The target is a CAP domain-containing protein from Sphingomonas, or possibly one domain of it: MLARSARDWARYLARTGKFEHSPDSPWWSGPEGENLWAGTVNYYQPEAMVGLWASEKRAYKAGVFPNNSRTGRVEDVGHYTQLIWEKTGAVGCALERGRNEDFLVCRYTQAGNVLGERPI

The starting nanobody, numbered sequentially along the chain: EVQLVESGGGLVQAGGSLRLSCAASGFTYDIDRMYWYRQAPGKEREWVAAITRGGTTKYADSVKGRFTISRDNSKNTVYLQMNSLKPEDTAVYYCNVEARVPAGFNLNYWGQGTQVTVSS

The two are predicted to dock like this:
């Protein structure tokens, strides 16, 4: 489910070259979290892509979402907060190759990044 | 300050109607998908309906044909028109809103809930 949903969206991103969030929402498990990544085609390994999301830890501070960034900007930590979100129990990812970029899409249930809750 | 303000709940006889509203304010990012969920005592929270920013709707089978979700994007407000209400529709109804962050993650927020009680 999550991996198939992620693959469908990653294929769209690869086909179009756009960097945008999926419009789809699974209905029976709540909202899905979504992390997106794009970068030079055939250059990055999947581990490095996730590593770039994880590297946001440098700016992360414990607290109530969205107040988890030492920089004051949730944009600097929001992939990382989803990665570590304690209540999230499932993840599915897909990587698809576009003309100039590879696109990684990961989808999460229960969705993380809930305003007013702690990631952990 | 982010707020979701739910209204329109109450007590109604079976066969009656209610209209729920949920107004969202204070979001830094554009609100994309909006949802209604419900939770009856002793049961898990279940999805009821969803609407995208563009107006595409989906419904749980148990409410299809009786409930209508709609939204007013100028007011960031989602509505649930509930017709032909049954005692089984008795629950706390929650709205959830989802926002997309251009950096490639999403976030969401839950309302506090409004009680709907359908008497036989």
């Amino acid at each position: 489910m999550l991996a198939r949903s992620a693959r469908d969206w990653a294929r769209y991103l690869a086909r179009t070259g756009k960097f945008e969030h999926s419009p789809d929402s699974p209905w029976w498990s709540g909202p899905e979290g979504e992390n997106l990544w794009a970068g030079t085609v055939n250059y990055y390994q999947p581990e490095a892509m996730v590593g770039l999301w994880a590297s946001e830890k440098r700016a992360y501070k414990a607290g109530v979402f969205p107040n988890n960034s030492r920089t004051g900007r949730v944009e600097d930590v929001g992939h990382y907060t989803q990665l570590i979100w304690e209540k999230t129990g499932a993840v599915g990812c897909a990587l698809e190759r576009g003309r100039n970029e590879d696109f990684l899409v990961c989808r999460y249930t229960q969705a993380g990044n809930v305003l007013g809750e702690r990631p952990i | 300050e982010v707020q979701l303000v739910e209204s329109g709940g109450g007590l109604v006889q079976a066969g009656g109607s209610l209209r729920l509203s949920c107004a969202a304010s204070g979001f830094t990012y554009d609100i994309d998908r909006m949802y209604w969920y419900r939770q009856a005592p002793g049961k898990e929270r279940e999805w009821v309906a969803a609407i995208t920013r563009g107006g595409t709707t989906k419904y749980a089978d148990s409410v299809k044909g009786r409930f209508t979700i709609s939204r007013d994007n100028s007011k960031n407000t989602v509505y649930l028109q509930m017709n032909s209400l049954k005692p089984e529709d008795t629950a706390v109804y929650y709205c959830n809103v989802e926002a997309r962050v251009p950096a490639g993650f999403n976030l969401n927020y839950w309302g506090q809930g409004t009680q709907v009680t359908v008497s036989s």

All structures and outcomes here are a model's predictions, plausible but never checked by experiment.

The first round puts tyrosine in place of Ala103 and histidine in place of Asn106, both in the nanobody's CDR3, and is expected to hurt badly. In the starting design, our baseline, Ala103's backbone hydrogen-bonds to the target's His79, while Asn106 bonds to the target backbone at Glu32 and Glu34. The variant has no reliable placement. Histidine may not reproduce those bonds, but the two mutations cannot be separated.

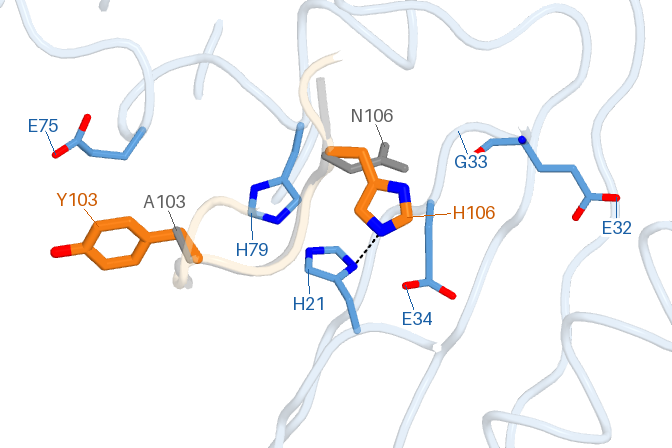
Tyr103 and His106 near target Glu32, Glu34 and His79, with old side chains gray, new ones orange and target residues blue. In every panel, a dashed line is a polar contact in that particular model; the discussion ignores those that don't recur across predictions.

With arginine in place of Leu107 in CDR3, the design underperforms severely in silico. Leucine rests against the target's Phe65, Asn113 and Leu115, and with arginine the model finds no convincing pose. A long, charged side chain probably suits this largely nonpolar patch poorly.

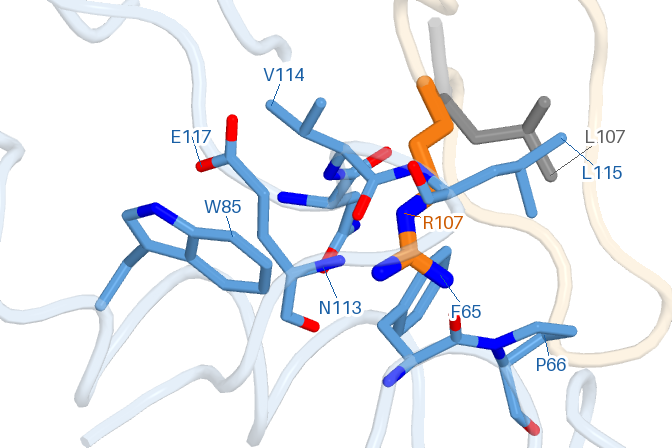
Arginine in place of Leu107, overlaid on the earlier design's pose, near target Phe65, Asn113 and Leu115.

Next come phenylalanine in place of Tyr59 in CDR2, and isoleucine in place of Val101 and tyrosine in place of Phe105 in CDR3. Together they are expected to hurt greatly. Tyr59 has no lasting contact, Val101 bonds through its backbone to the target's His21, and Phe105 lies against target Val74, Glu75, Gly78 and His79. The variant's position is uncertain.

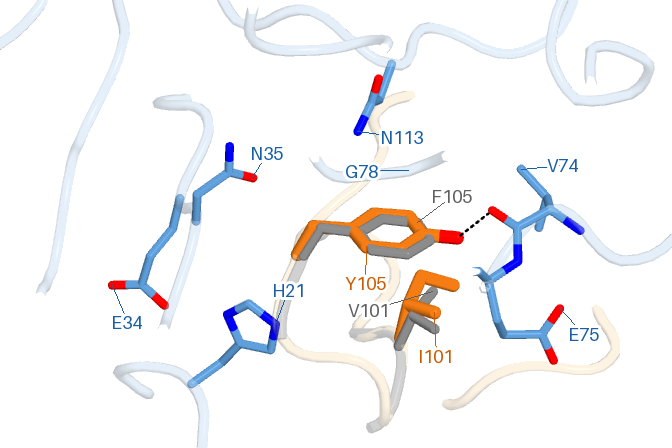
Tyr105 and Ile101 near target His21, Val74, Glu75 and Gly78.

Tyrosine in place of Phe105, taken alone, also underperforms by a wide margin in silico. Again no dependable pose emerges, so a single added hydroxyl is enough. The ring presumably fits so closely against the target's helical residues that the hydroxyl lacks room or a partner.

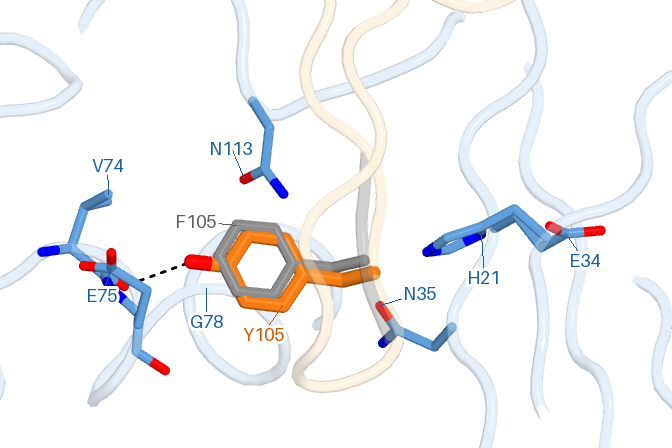
Tyrosine in place of Phe105, near target Val74, Glu75 and Gly78.

The next round combines isoleucine in place of Phe27 and phenylalanine in place of Tyr29, both in CDR1, with serine in place of Leu107. It is expected to hurt. Phe27 and Leu107 both touch the target's Leu115, and Tyr29 hydrogen-bonds to its Glu75. The mutations remove nonpolar bulk and the bonding hydroxyl, either of which could explain why the variant cannot be placed with confidence.

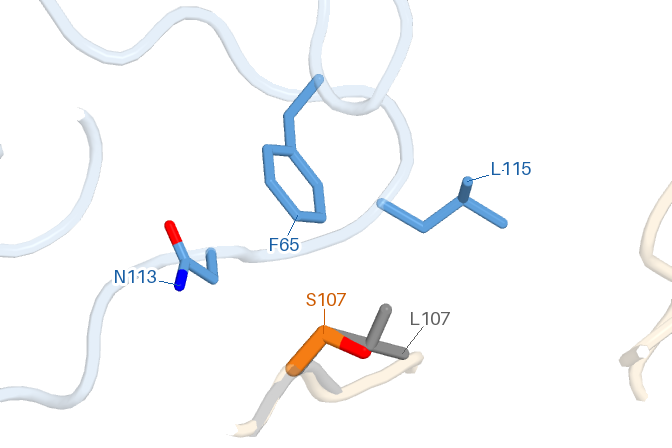
Serine in place of Leu107, near target Phe65, Asn113 and Leu115.

Aspartate in place of Asn96 and asparagine in place of Arg100, both in CDR3, make no appreciable difference in silico, and are not kept. Position 96 gives up a glancing contact with the target's Pro31, while Asn100 leans on its His21 as arginine did. That contact does not seem to need a positive charge.

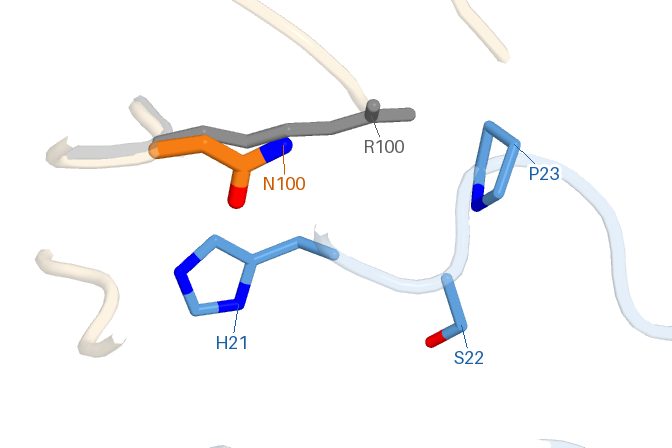
Asparagine in place of Arg100, near target His21, Ser22 and Pro23.

Isoleucine in place of Ala103, with aspartate in place of Asn108 in CDR3, is expected to hurt considerably. Both original residues bond through their backbones, Ala103 to the target's His79 and Asn108 to its Asn113 and Leu115. New side chains could in principle preserve this, yet no reliable pose survives, and either mutation could be responsible.

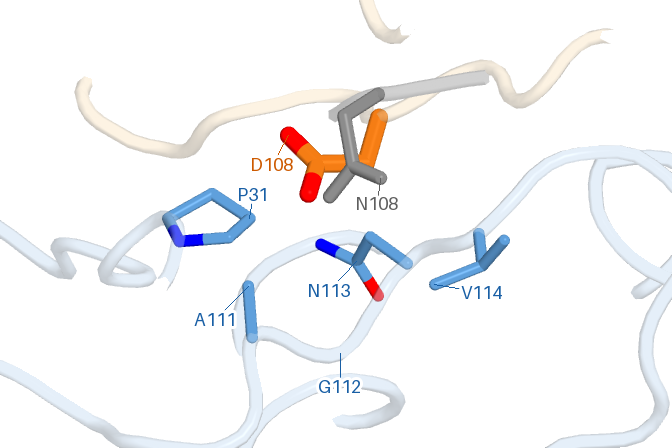
Aspartate in place of Asn108, near target Pro31, Ala111 and Asn113.

A design with phenylalanine in place of Asn108 outperforms the baseline in silico. The backbone bonds to the target's Asn113 and Leu115 remain, and the ring adds packing against its Pro31, Glu32 and Ala111. It appears to cover surface that asparagine left unused. Phe108 joins the baseline.

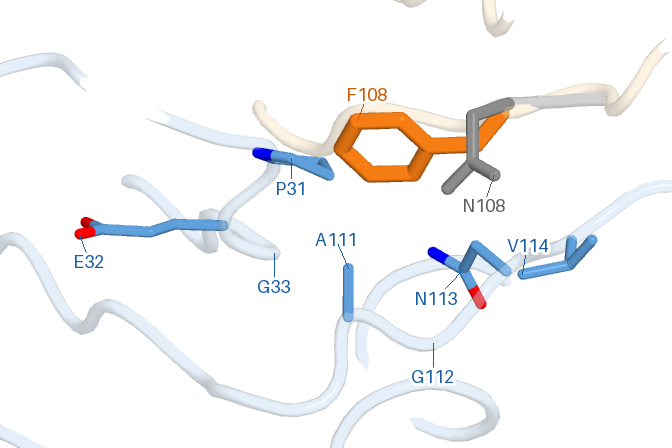
Phenylalanine in place of Asn108, near target Pro31, Glu32 and Ala111.

Putting aspartate in place of Phe108 is expected to hurt sharply. The ring is gone and the model can no longer settle on a pose. Since the similarly sized asparagine did give one, the negative charge is the likely problem, close to the target's Glu32 and nonpolar Pro31.

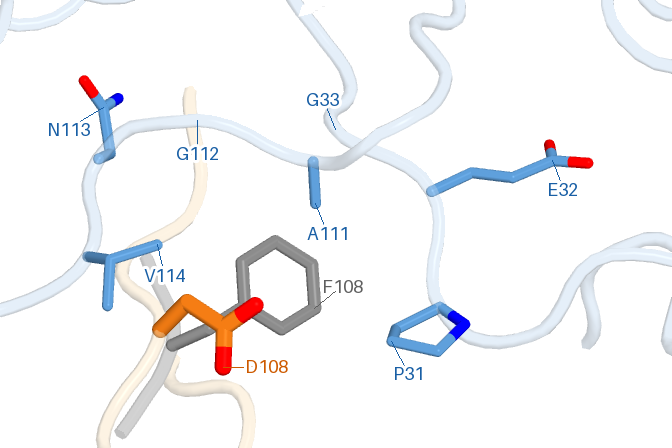
Aspartate in place of Phe108, near target Pro31, Glu32 and Ala111.

Tyrosine in place of Phe108 underperforms in silico. It keeps the backbone bonds, touches the target's Pro31, Ala111 and Val114, and trades packing on Glu32 for a hydrogen bond to that residue's backbone. Meanwhile the nanobody's Asn106 loses its main-chain bond to target Glu34. Accommodating the hydroxyl may shift the loop at a cost the new bond does not repay.

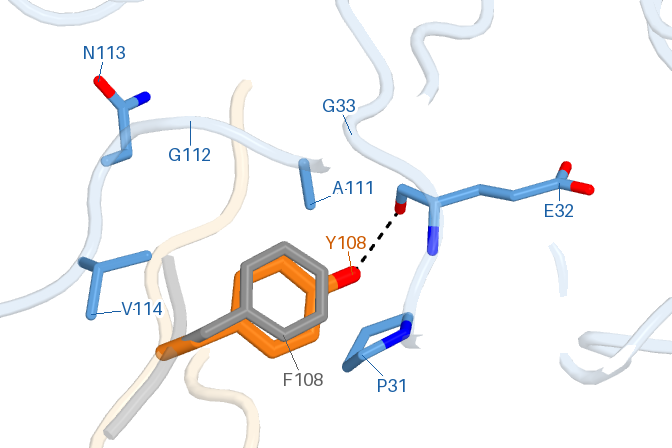
Tyrosine in place of Phe108, near target Pro31, Glu32 and Val114.

Histidine in place of Lys58 in CDR2, paired with glycine in place of Leu107, is expected to hurt a great deal. In this baseline, Lys58 bonds to the target backbone at Ser25 and Pro26, whereas histidine makes no persistent contact. Gly107 only grazes target Asn113, leaving Phe65 and Leu115 without their leucine partner. Both losses may contribute.

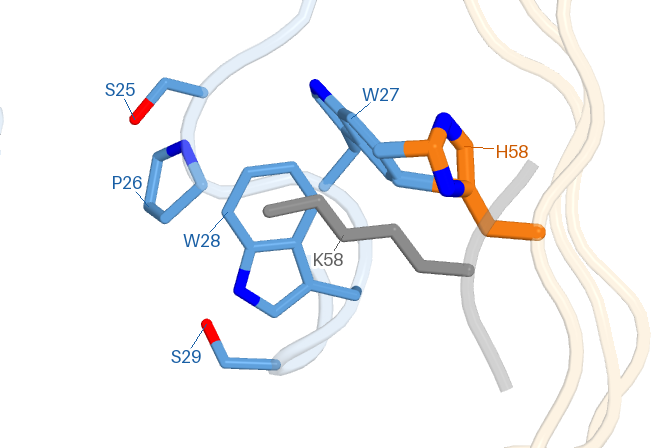
Histidine in place of Lys58, near target Ser25, Pro26 and Trp27.

With serine in place of Gly104 in CDR3, the design underperforms in silico. The backbone bonds to the target's Leu36 and His79 persist, and only a distant contact, framework Trp47 on target Ser29, disappears. The contacts do not really explain this, though glycine may allow a tight turn that a side chain strains.

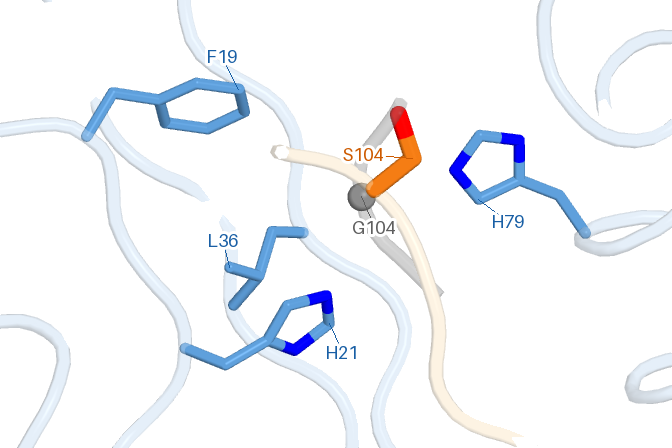
Serine in place of Gly104, near target Phe19, Leu36 and His79.

Another round brings proline in place of Ala103, arginine in place of Asn106 and glutamate in place of Leu107. The expected harm is large, and the pose becomes uncertain. Proline constrains a backbone that bonds to the target's His79, arginine is much longer than the asparagine bonded to its Glu32 and Glu34, and glutamate brings charge toward its Phe65 and Leu115. Any of these could matter.

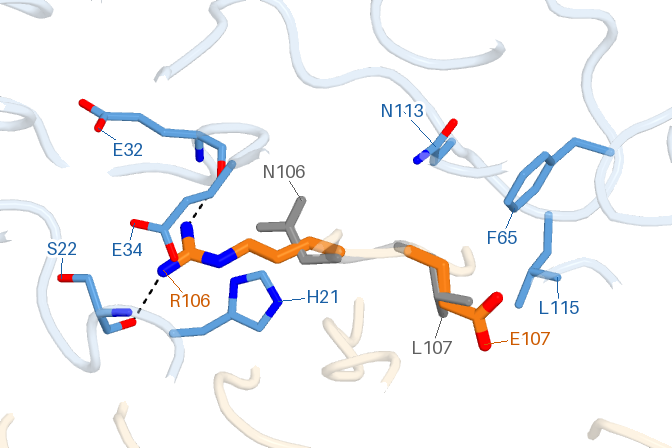
Arg106 and Glu107 near target Glu32, Glu34, Phe65 and Leu115.

Asparagine in place of Arg33 in CDR1 is expected neither to help nor to hurt, so the baseline stands. Arginine bonds to the backbone of the target's Ser22 and touches Trp28, while asparagine rests on Pro23 instead. This target loop seems to accept either arrangement.

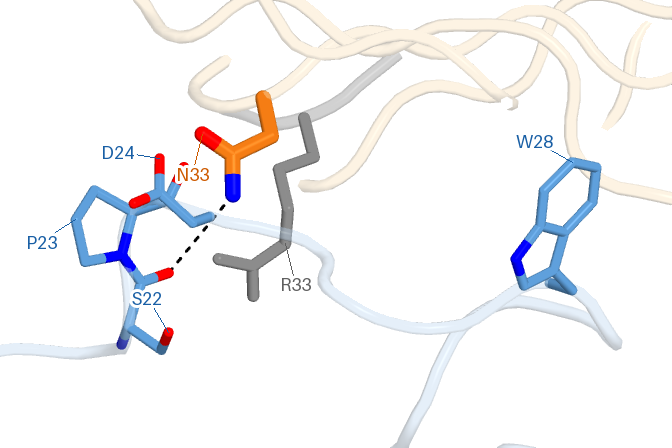
Asparagine in place of Arg33, near target Ser22, Pro23 and Trp28.

Lysine in place of Arg33, together with phenylalanine in place of Asn96, is expected to help. Lysine exchanges arginine's contacts for packing on the target's Trp27, and Phe96 sits against its Pro31, which asparagine scarcely reached. Aromatic rings pack well on proline, which may offset the packing lost by the nanobody's Val2 and Tyr29, although neither mutation is tested alone. Both enter the baseline.

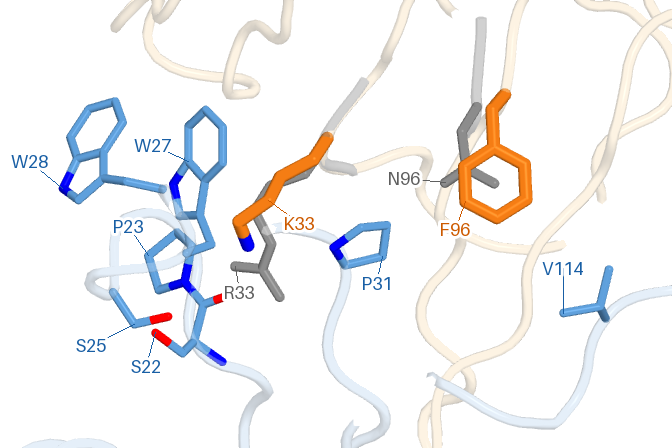
Lys33 and Phe96 near target Trp27, Trp28 and Pro31.

The pairing of tyrosine in place of Lys58 and tyrosine in place of Ala103 underperforms in silico. Lysine now touches the target's Trp27 and Trp28, but Tyr58 keeps only Trp28. Tyr103 retains the backbone bond to target His79 and adds packing on Glu75. However, the nanobody's Val101 loses its bond to target His21, and Phe105 its contact with target Val74, suggesting that the extra bulk displaces CDR3.

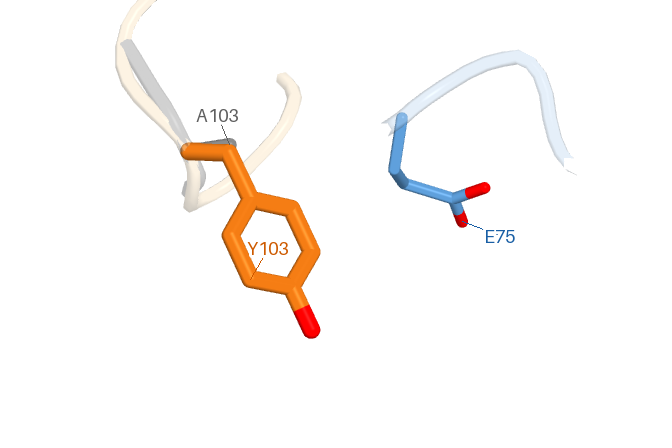
Tyrosine in place of Ala103, beside target Glu75.

Tyrosine in place of Lys58 returns, with histidine in place of Arg100 and serine in place of Tyr109 in CDR3, and this design outperforms the baseline in silico. Tyr58 lies against the target's Pro26 and Trp27, natural partners for a ring. His100 and Ser109 keep their predecessors' contacts with target His21 and Leu115, and the nanobody's Val2 and Tyr29 regain packing on target Leu115 and Glu75. The credit cannot be divided, and all three are carried forward.

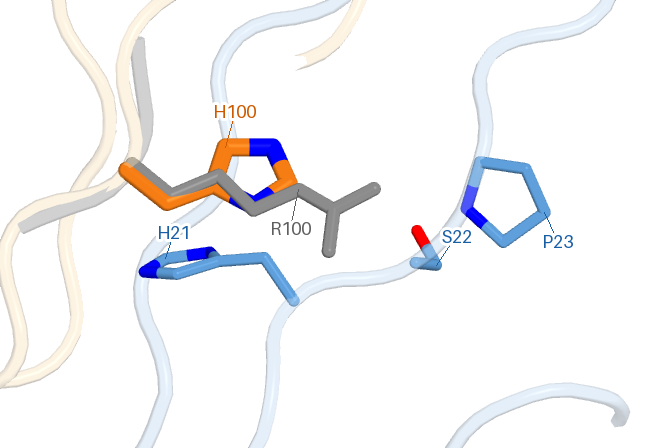
Histidine in place of Arg100, near target His21, Ser22 and Pro23.

Leucine in place of Tyr58, threonine in place of His100 and threonine in place of Gly104 are together expected to hurt. Leu58 holds the target's Trp27 but loses Pro26, and Thr100 still touches its His21. Thr104 keeps its backbone bonds and adds one to His21. Given the earlier serine result, a side chain at 104 is suspect, though the lost ring at 58 may also count.

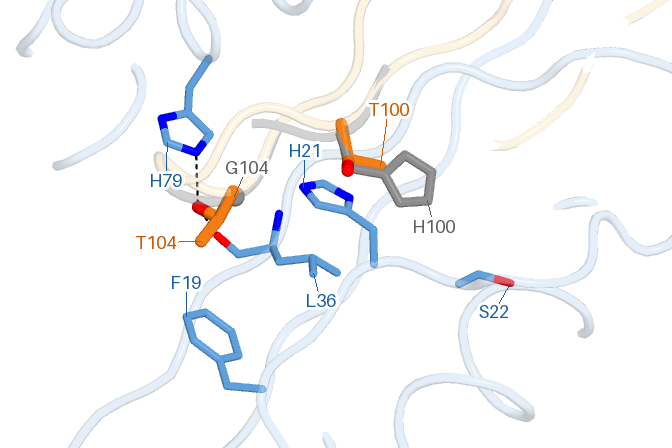
Thr104 and Thr100 near target His21, Leu36 and His79.

Arginine in place of Lys33, arginine in place of His100 and asparagine in place of Phe108 restore starting residues, and the design underperforms heavily in silico. Arg33 bonds to target Ser22, as lysine does in this baseline, but drops the contact with Asp24. Arg100 stays on target His21. Asn108 gains a bond to the backbone of target Gly112 but gives up Pro31, Glu32 and Ala111, and the nanobody's Asn106 loses its bond to Glu32. The missing ring is probably a major cause, since it helped on its own.

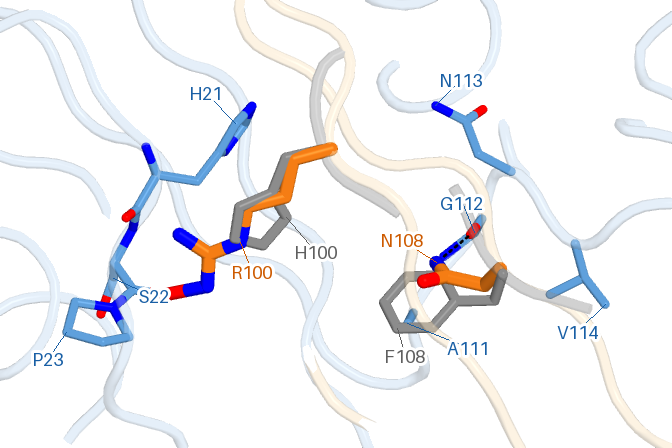
Asn108 and Arg100 near target His21, Ala111, Gly112 and Val114.

The best design therefore carries Lys33, Tyr58, Phe96, His100, Phe108 and Ser109. It has a confidently modelled interface and far outperforms the starting nanobody in silico: EVQLVESGGGLVQAGGSLRLSCAASGFTYDIDKMYWYRQAPGKEREWVAAITRGGTTYYADSVKGRFTISRDNSKNTVYLQMNSLKPEDTAVYYCFVEAHVPAGFNLFSWGQGTQVTVSS

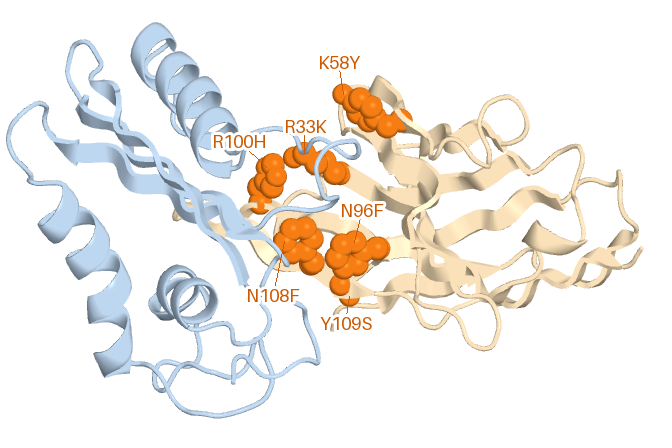
The final complex, target pale blue and nanobody pale orange, with side chains that differ from the start as orange spheres.

Against this target, the predictions favor an interface carried by CDR3, whose backbone bonds to the target's His21, Glu34, Leu36, His79, Asn113 and Leu115. The nanobody does best with glycine at 104, phenylalanine at 105 against the helical patch, leucine at 107 against target Phe65 and Leu115, and phenylalanine at 108 beside target Pro31. Alanine at 103 and asparagine at 106 are worth keeping, though they were changed only in combinations. Rings at 58 and 96, facing target Pro26, Trp27 and Pro31, are favored on similarly shared evidence, while positions 33 and 100 look more tolerant. The predictions argue against a side chain at 104, charge at 107, aspartate at 108, and a hydroxyl on either ring at 105 or 108.